Student: The target is UPF0102 protein OP8BY_2147, with this sequence: MEKDKVGSLPFGRWGEDIAAEYLEKKGFRILDRHFQFHHTEIDLVAHDGQYLVFIEVKTRSSGDFGCPEEAITERKKAHLRRAAEGYLYLNQLNNIDCRFDVISILFSDGQPPAIEHLVNAFE

The starting minibinder is: GYREVELRRELRVKLEALAREFRKLGYEAEFMGYEESMPQGRFYAFIYDEDDRLVEILGSDDEDEFVRKIREYIRELRRR

Predicted starting complex, target first:
């Protein structure tokens, strides 16, 4: 199945599955997906050793040629921090090291998806 | 996991009014409801101060109790 059969809406869900599989192969343990907090959603929550990792999955296709990958805005980072704080409260987690990672996935015709994993992408 | 649900219209109207009261006091409140009950219930208010610091979390399984808790907290803030 190539990108022509994947609409813009499915990229988010397809990308998250790819990201989860990638992370599991690297030894992460996926705890939750699509954690919703107000108007914010954390795509994946996982353990990486002692770290609790909040993961933003970004996808794009080769049809976005000429568009640079967009950085996460300061407003989005603030919302993600609130959501992570909420996650810790709602799960009664204390004294745990946390970080935010970004996984970027590029879908291209006739090629496997290209994955970039930015560990500790912001604080 | 933690699936957020749409709040009933009547509750949303009350919460919008309460959100305005928080802003008048220099706070920001975020309200949400979840499909599953968590330690303090299904309905939550997260209250932030002017420095974007989380200062209070209120929760309940009951809509009327939830609103009463929020109103009580607002009264407490006005006394400070």
């Amino acid at each position: 199945m190539e990108k022509d059969k994947v609409g813009s809406l499915p990229f988010g869900r397809w990308g998250e599955d790819i990201a989860a599989e990638y992370l599991e192969k690297k030894g992460f343990r996926i705890l939750d997906r699509h954690f919703q907090f107000h108007h914010t959603e954390i795509d994946l929550v996982a353990h990486d050793g002692q770290y609790l990792v909040f993961i933003e999955v970004k996808t794009r296709s080769s049809g976005d040629f000429g568009c640079p990958e967009e950085a996460i805005t300061e407003r989005k980072k603030a919302h993600l921090r609130r959501a992570a704080e909420g996650y810790l409260y709602l799960n009664q987690l204390n004294n745990i090291d946390c970080r935010f990672d970004v996984i970027s996935i590029l879908f291209s015709d006739g090629q496997p998806p290209a994955i970039e994993h930015l560990v500790n992408a912001f604080e | 996991g933690y699936r957020e649900v749409e709040l009933r219209r009547e509750l949303r109207v009350k919460l919008e009014a309460l959100a305005r009261e928080f802003r008048k006091l220099g706070y920001e409140a975020e309200f949400m409801g979840y499909e599953e009950s968590m330690p303090q219930g299904r309905f939550y208010a997260f209250i932030y101060d002017e420095d974007d610091r989380l200062v209070e979390i209120l929760g309940s399984d009951d809509e009327d109790e939830f609103v009463r808790k929020i109103r009580e907290y607002i009264r407490e803030l006005r006394r400070r």

Nothing here is measured at the bench: all structures and binding effects are computed predictions. In the first round, what does the binder substitution E30R do?

Tutor: It is predicted to be severely damaging. E30, on the binder's first strand, lies against the target's H38 and R82 and forms a salt bridge with R82. With arginine there, the binder cannot be placed reliably on the target. The likely cause is a long, positive side chain facing another positive charge. The starting design stays.

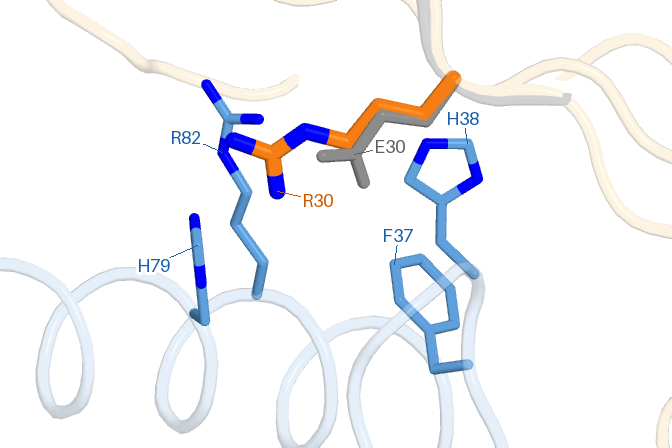
E30R laid onto the earlier design's pose, with the old side chain gray, the new one orange, and target residues F37, H38, H79 and R82 blue. The close-ups each come from a single predicted structure, whose polar contacts are dashed; only those that persist from model to model count as bonds in the text.

Student: What about E4Y?

Tutor: This too is predicted to be very damaging, and it is dropped. The binder's loop residue E4 rests against the target's Q36 and H38, with hydrogen bonds from its own backbone to Q36 and from its side chain to the H38 backbone. The variant has no dependable bound arrangement, perhaps because a rigid aromatic ring is too bulky for this spot.

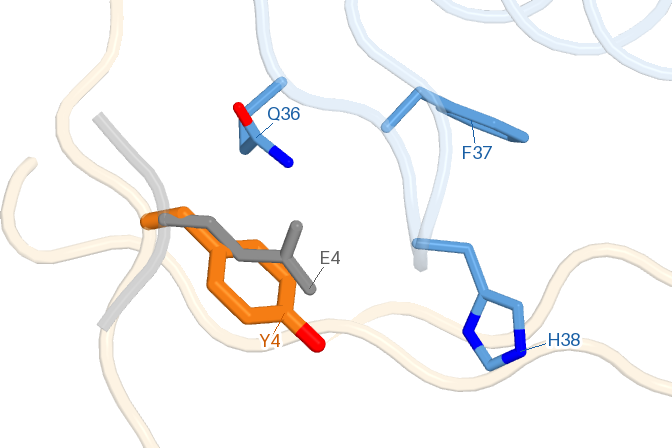
E4Y beside target residues Q36, F37 and H38.

Student: How does E28D fare?

Tutor: It is predicted to be advantageous and gives the best design so far. On the binder's first strand, glutamate and aspartate both form a salt bridge with R82, a helical residue of the target. Aspartate is one methylene shorter and may hold its charge in place with less flexibility, though the contacts alone do not explain the gain.

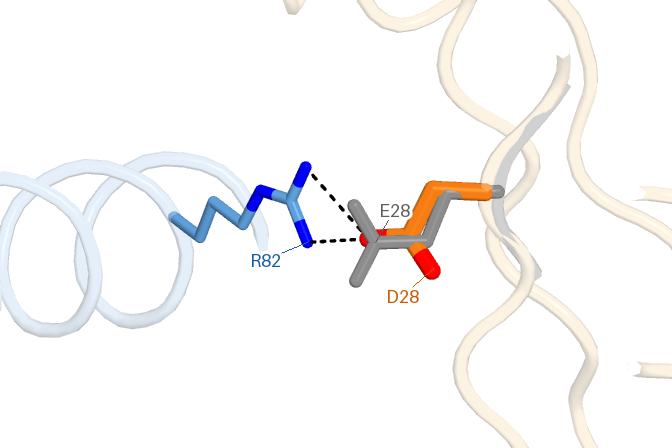
E28D with the target's R82.

Student: With D28 carried forward, what does R3E do?

Tutor: The prediction is that it is tolerated, with no real gain, so R3 stays. Either residue in this binder loop only grazes the target's Q36, which probably explains why even a charge reversal matters so little.

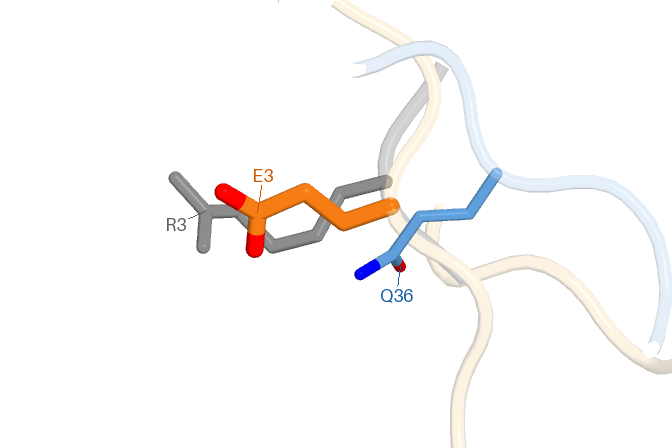
R3E near the target's Q36.

Student: And Y2I, next door?

Tutor: That is predicted to be highly advantageous, and I2 joins D28 in the best design so far. The binder's Y2 touches the target's F35 and N91 and hydrogen-bonds to N91 and the backbone of L90. Isoleucine gives up those bonds and nestles against F35, L90 and N91. Nearby, the binder's G1 loses a backbone hydrogen bond to the target's D32, and its E4 loses both bonding and packing with the target's Q36. A compact hydrophobic fit against phenylalanine and leucine seems to outweigh all of that.

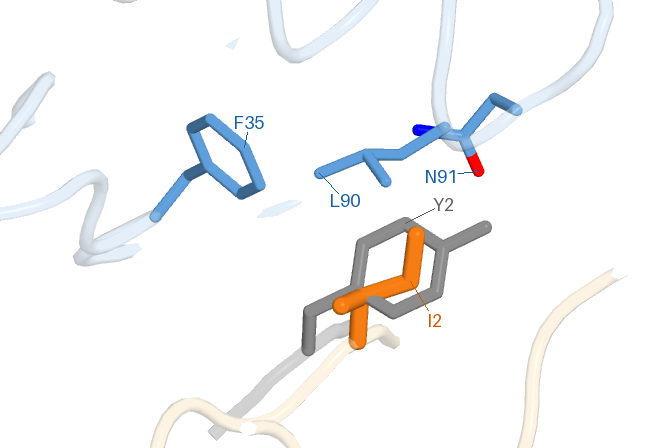
Y2I among target residues F35, L90 and N91.

Student: What happens with E30L?

Tutor: Leucine is predicted to be tolerated, without improving anything, so E30 is kept. The salt bridge and packing with the target's R82 disappear, while leucine stays against the target's H38 and reaches F37. The new hydrophobic contact may offset the lost charge pair, or that pair may contribute little to begin with.

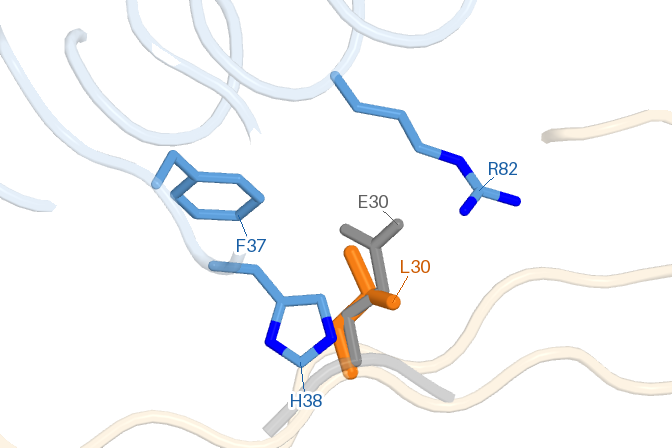
E30L with target residues F37, H38 and R82.

Student: What does the round with Y44H show?

Tutor: A strongly damaging effect is predicted, and Y44 stays. From the binder's second strand, tyrosine leans on Y89 and L90 of the target's helix. With histidine, the binder's placement becomes uncertain. A smaller, more polar ring probably covers those hydrophobic side chains poorly.

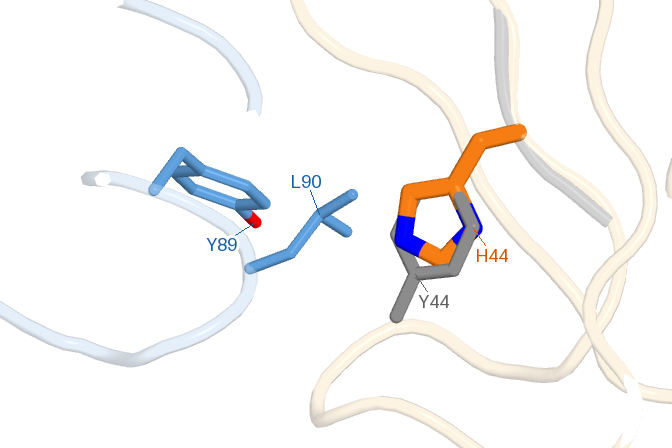
Y44H laid onto the earlier design's pose, with target residues Y89 and L90.

Student: How about L54Y?

Tutor: It is predicted to be very damaging and is not kept. L54 sits in a binder loop against the target's E85, whose side chain offers a short nonpolar stretch below its charge. The tyrosine variant yields no trustworthy complex, so crowding against the target's helix is only a plausible explanation.

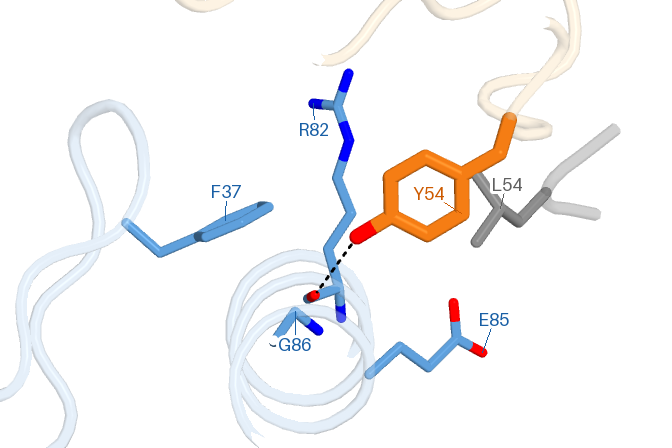
L54Y with target residues F37, R82, E85 and G86.

Student: And F46Y?

Tutor: Although it adds only a hydroxyl, this substitution is predicted to be severely damaging. F46, on the binder's second strand, fits among the target's F37, G86, Y89 and L90. Glycine has no side chain, so a ring can come very close to the helix there. The variant has no reliable docking, which suggests that the hydroxyl finds neither room nor a hydrogen-bond partner. F46 remains.

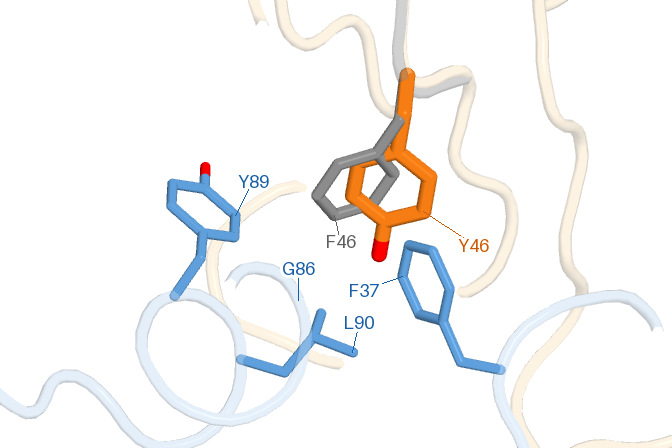
F46Y laid onto the earlier design's pose, with target residues F37, G86, Y89 and L90.

Student: What comes of Q40F?

Tutor: The prediction is again heavily damaging, so Q40 stays. In this binder loop, glutamine hydrogen-bonds to the target's Y89. Phenylalanine still touches Y89 but cannot make that bond. Ring contact appears to be a poor replacement for the polar interaction here, whereas at binder position 2 giving up hydrogen bonds comes with a gain.

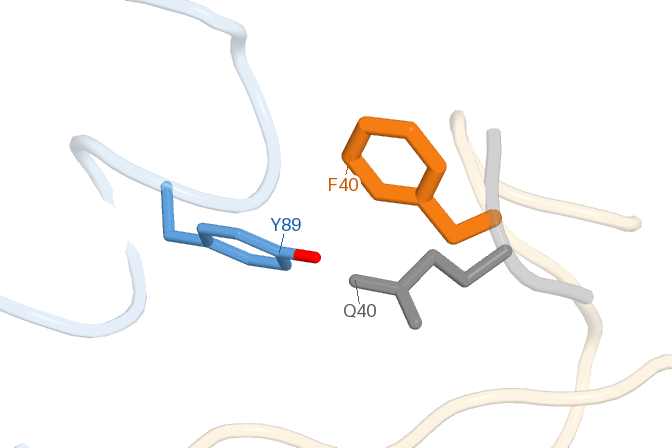
Q40F beside the target's Y89.

Student: What does E30R do now that the binder carries Y2I + E28D?

Tutor: It is still predicted to be severely damaging and is set aside. Glutamate contacts the target's H38 and pairs with R82 as before, while arginine leaves the complex unresolved. Since leucine gives up the same salt bridge harmlessly, the trouble probably comes from arginine's own charge or length.

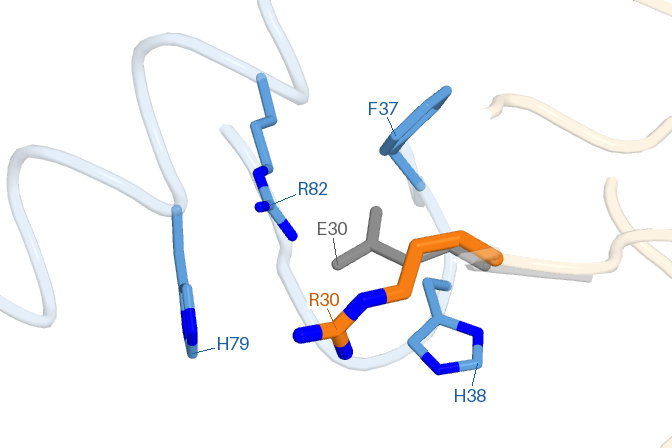
E30R with target residues F37, H38, H79 and R82.

Student: How does E4L compare with the best design so far?

Tutor: It comes out about level, so it is predicted to be tolerated but is not adopted. At this stage the binder's E4 only hydrogen-bonds to the backbone of the target's H38. Leucine exchanges that for packing against Q36 and H38. Elsewhere, the binder's Y34 gains a hydrogen bond to the Q36 backbone, and the binder's F31 loses its backbone bond to H38. The gains and losses seem to cancel.

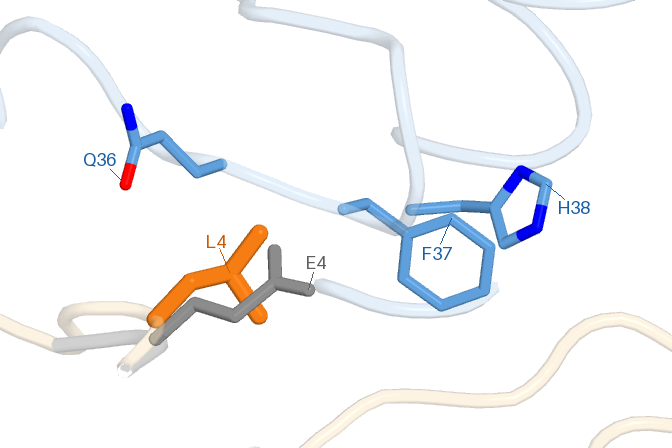
E4L near target residues Q36, F37 and H38.

Student: And E30Q?

Tutor: Glutamine is predicted to be tolerated, leaving the best design so far unchanged. It keeps glutamate's packing against the target's H38 and R82 but makes no salt bridge. Together with leucine, this suggests that binder position 30 can do without a negative charge, perhaps because the binder's D28 and D52 also pair with R82.

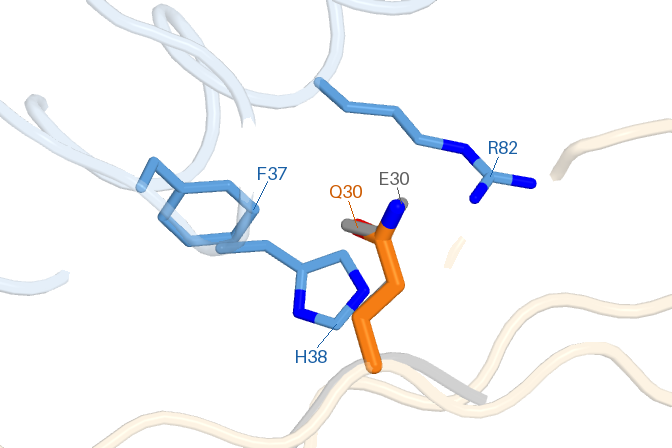
E30Q with target residues F37, H38 and R82.

Student: What about the same exchange in the loop, E4Q?

Tutor: Here it is predicted to be advantageous, and Q4 enters the best design so far alongside I2 and D28. Glutamine keeps the hydrogen bond to the backbone of the target's H38 and adds packing against Q36 and H38, although the binder's M32 loses touch with H38. It appears to combine what glutamate and leucine each offer, without the bulk of tyrosine.

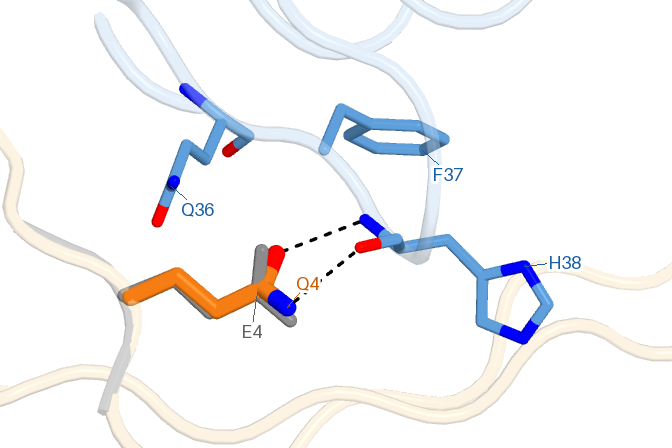
E4Q beside target residues Q36, F37 and H38.

Student: On that background, what does Y44S do?

Tutor: It is predicted to be highly damaging and is discarded. Where tyrosine covers the target's Y89 and L90, serine hardly reaches Y89. The change spreads: the binder's I2 leaves the target's F35 and L90, and Q4 stops packing against the target's H38. Contacts do appear between binder Q4 and the target's Q36 backbone, binder M32 and target H38, and binder Y34 and target Y89, but they evidently fail to compensate. As with histidine, the likely problem is losing a large hydrophobic ring.

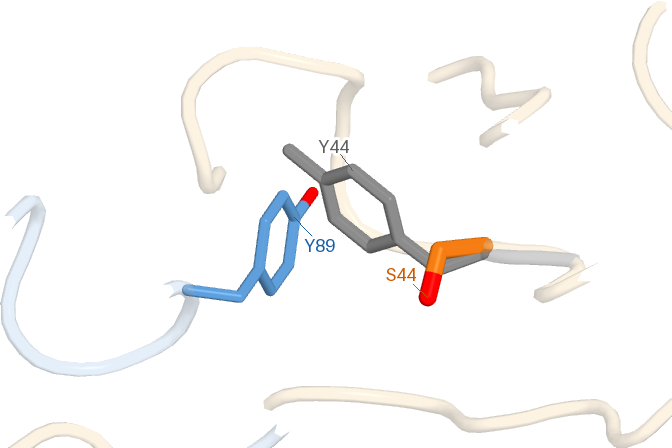
Y44S with the target's Y89, the old binder laid onto the new pose.

Student: How does F46Y fare with Q4 in place?

Tutor: Once more the predicted effect is severely damaging, so phenylalanine stays. The binder's F46 now sits against the target's F37, G86 and Y89, and the tyrosine version again cannot be positioned with confidence. The same result on both backgrounds supports the idea that this patch has no place for the hydroxyl.

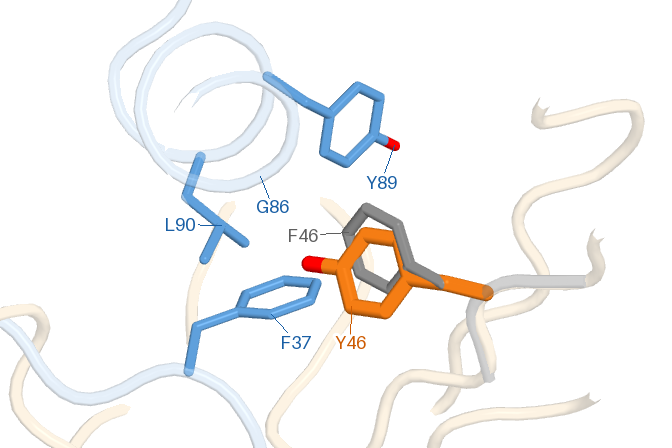
F46Y laid onto the earlier design's pose, among target residues F37, G86, Y89 and L90.

Student: What about removing a hydroxyl, with Y34F?

Tutor: That is predicted to be tolerated, with too little difference to replace Y34. On the binder's first strand, either ring rests against the target's L90, and the binder's M32 regains contact with the target's H38. The hydroxyl seems dispensable in this design.

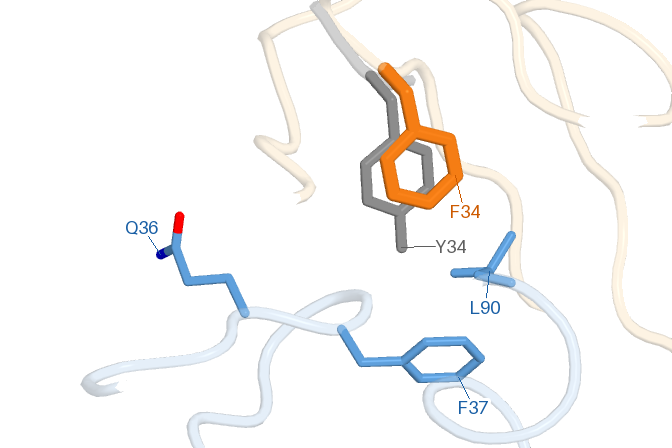
Y34F with target residues Q36, F37 and L90.

Student: And Y34V?

Tutor: Valine is predicted to be very damaging, so Y34 is retained. The short side chain only brushes the target's L90, which the ring contacts well. The binder's M32 picks up contact with L90, while its I2 gains the target's N91 and loses F35. Given that phenylalanine is tolerated, the position probably needs the reach and surface of a ring.

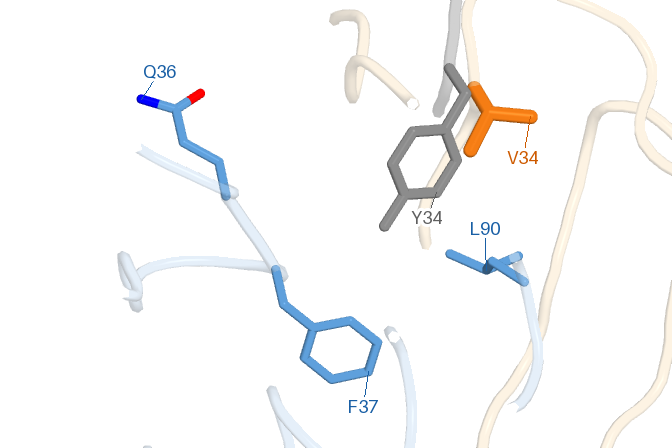
Y34V with target residues Q36, F37 and L90.

Student: Which design is best overall?

Tutor: The one carrying Y2I + E4Q + E28D. It is predicted to be far better than the start, and its interface is modelled with confidence. Its sequence is: GIRQVELRRELRVKLEALAREFRKLGYDAEFMGYEESMPQGRFYAFIYDEDDRLVEILGSDDEDEFVRKIREYIRELRRR

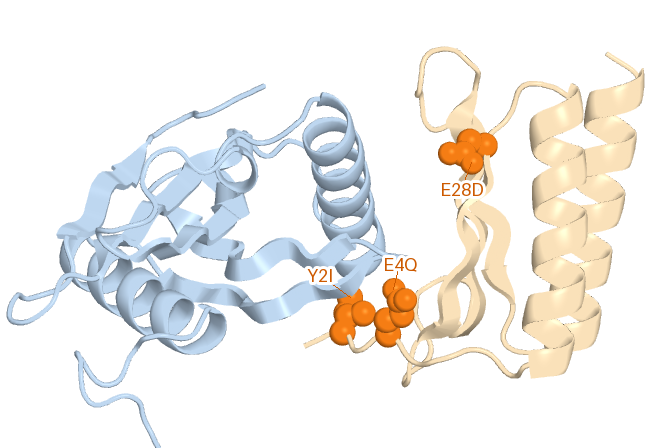
The whole final complex, with the target pale blue, the binder pale orange, and the side chains from Y2I + E4Q + E28D as orange spheres.

Student: So what does this target want from a binder?

Tutor: The predictions favor aromatic cover for the target's F37, G86, Y89 and L90. On the binder, that means phenylalanine at 46, tyrosine at 44 and either ring at 34. Around this core, they favor isoleucine at 2 against the target's F35 and L90, leucine at 54 against its E85, and glutamines at 4 and 40 to hydrogen-bond with its H38 backbone and Y89. The target's R82 suits acidic partners, with aspartate preferred to glutamate at binder position 28, while position 30 accepts glutamate, glutamine or leucine.

In the binder, the predictions argue against arginine at 30, tyrosine at 4, 46 or 54, small replacements for the rings at 34 and 44, and trading the hydrogen bond at 40 for a phenylalanine contact.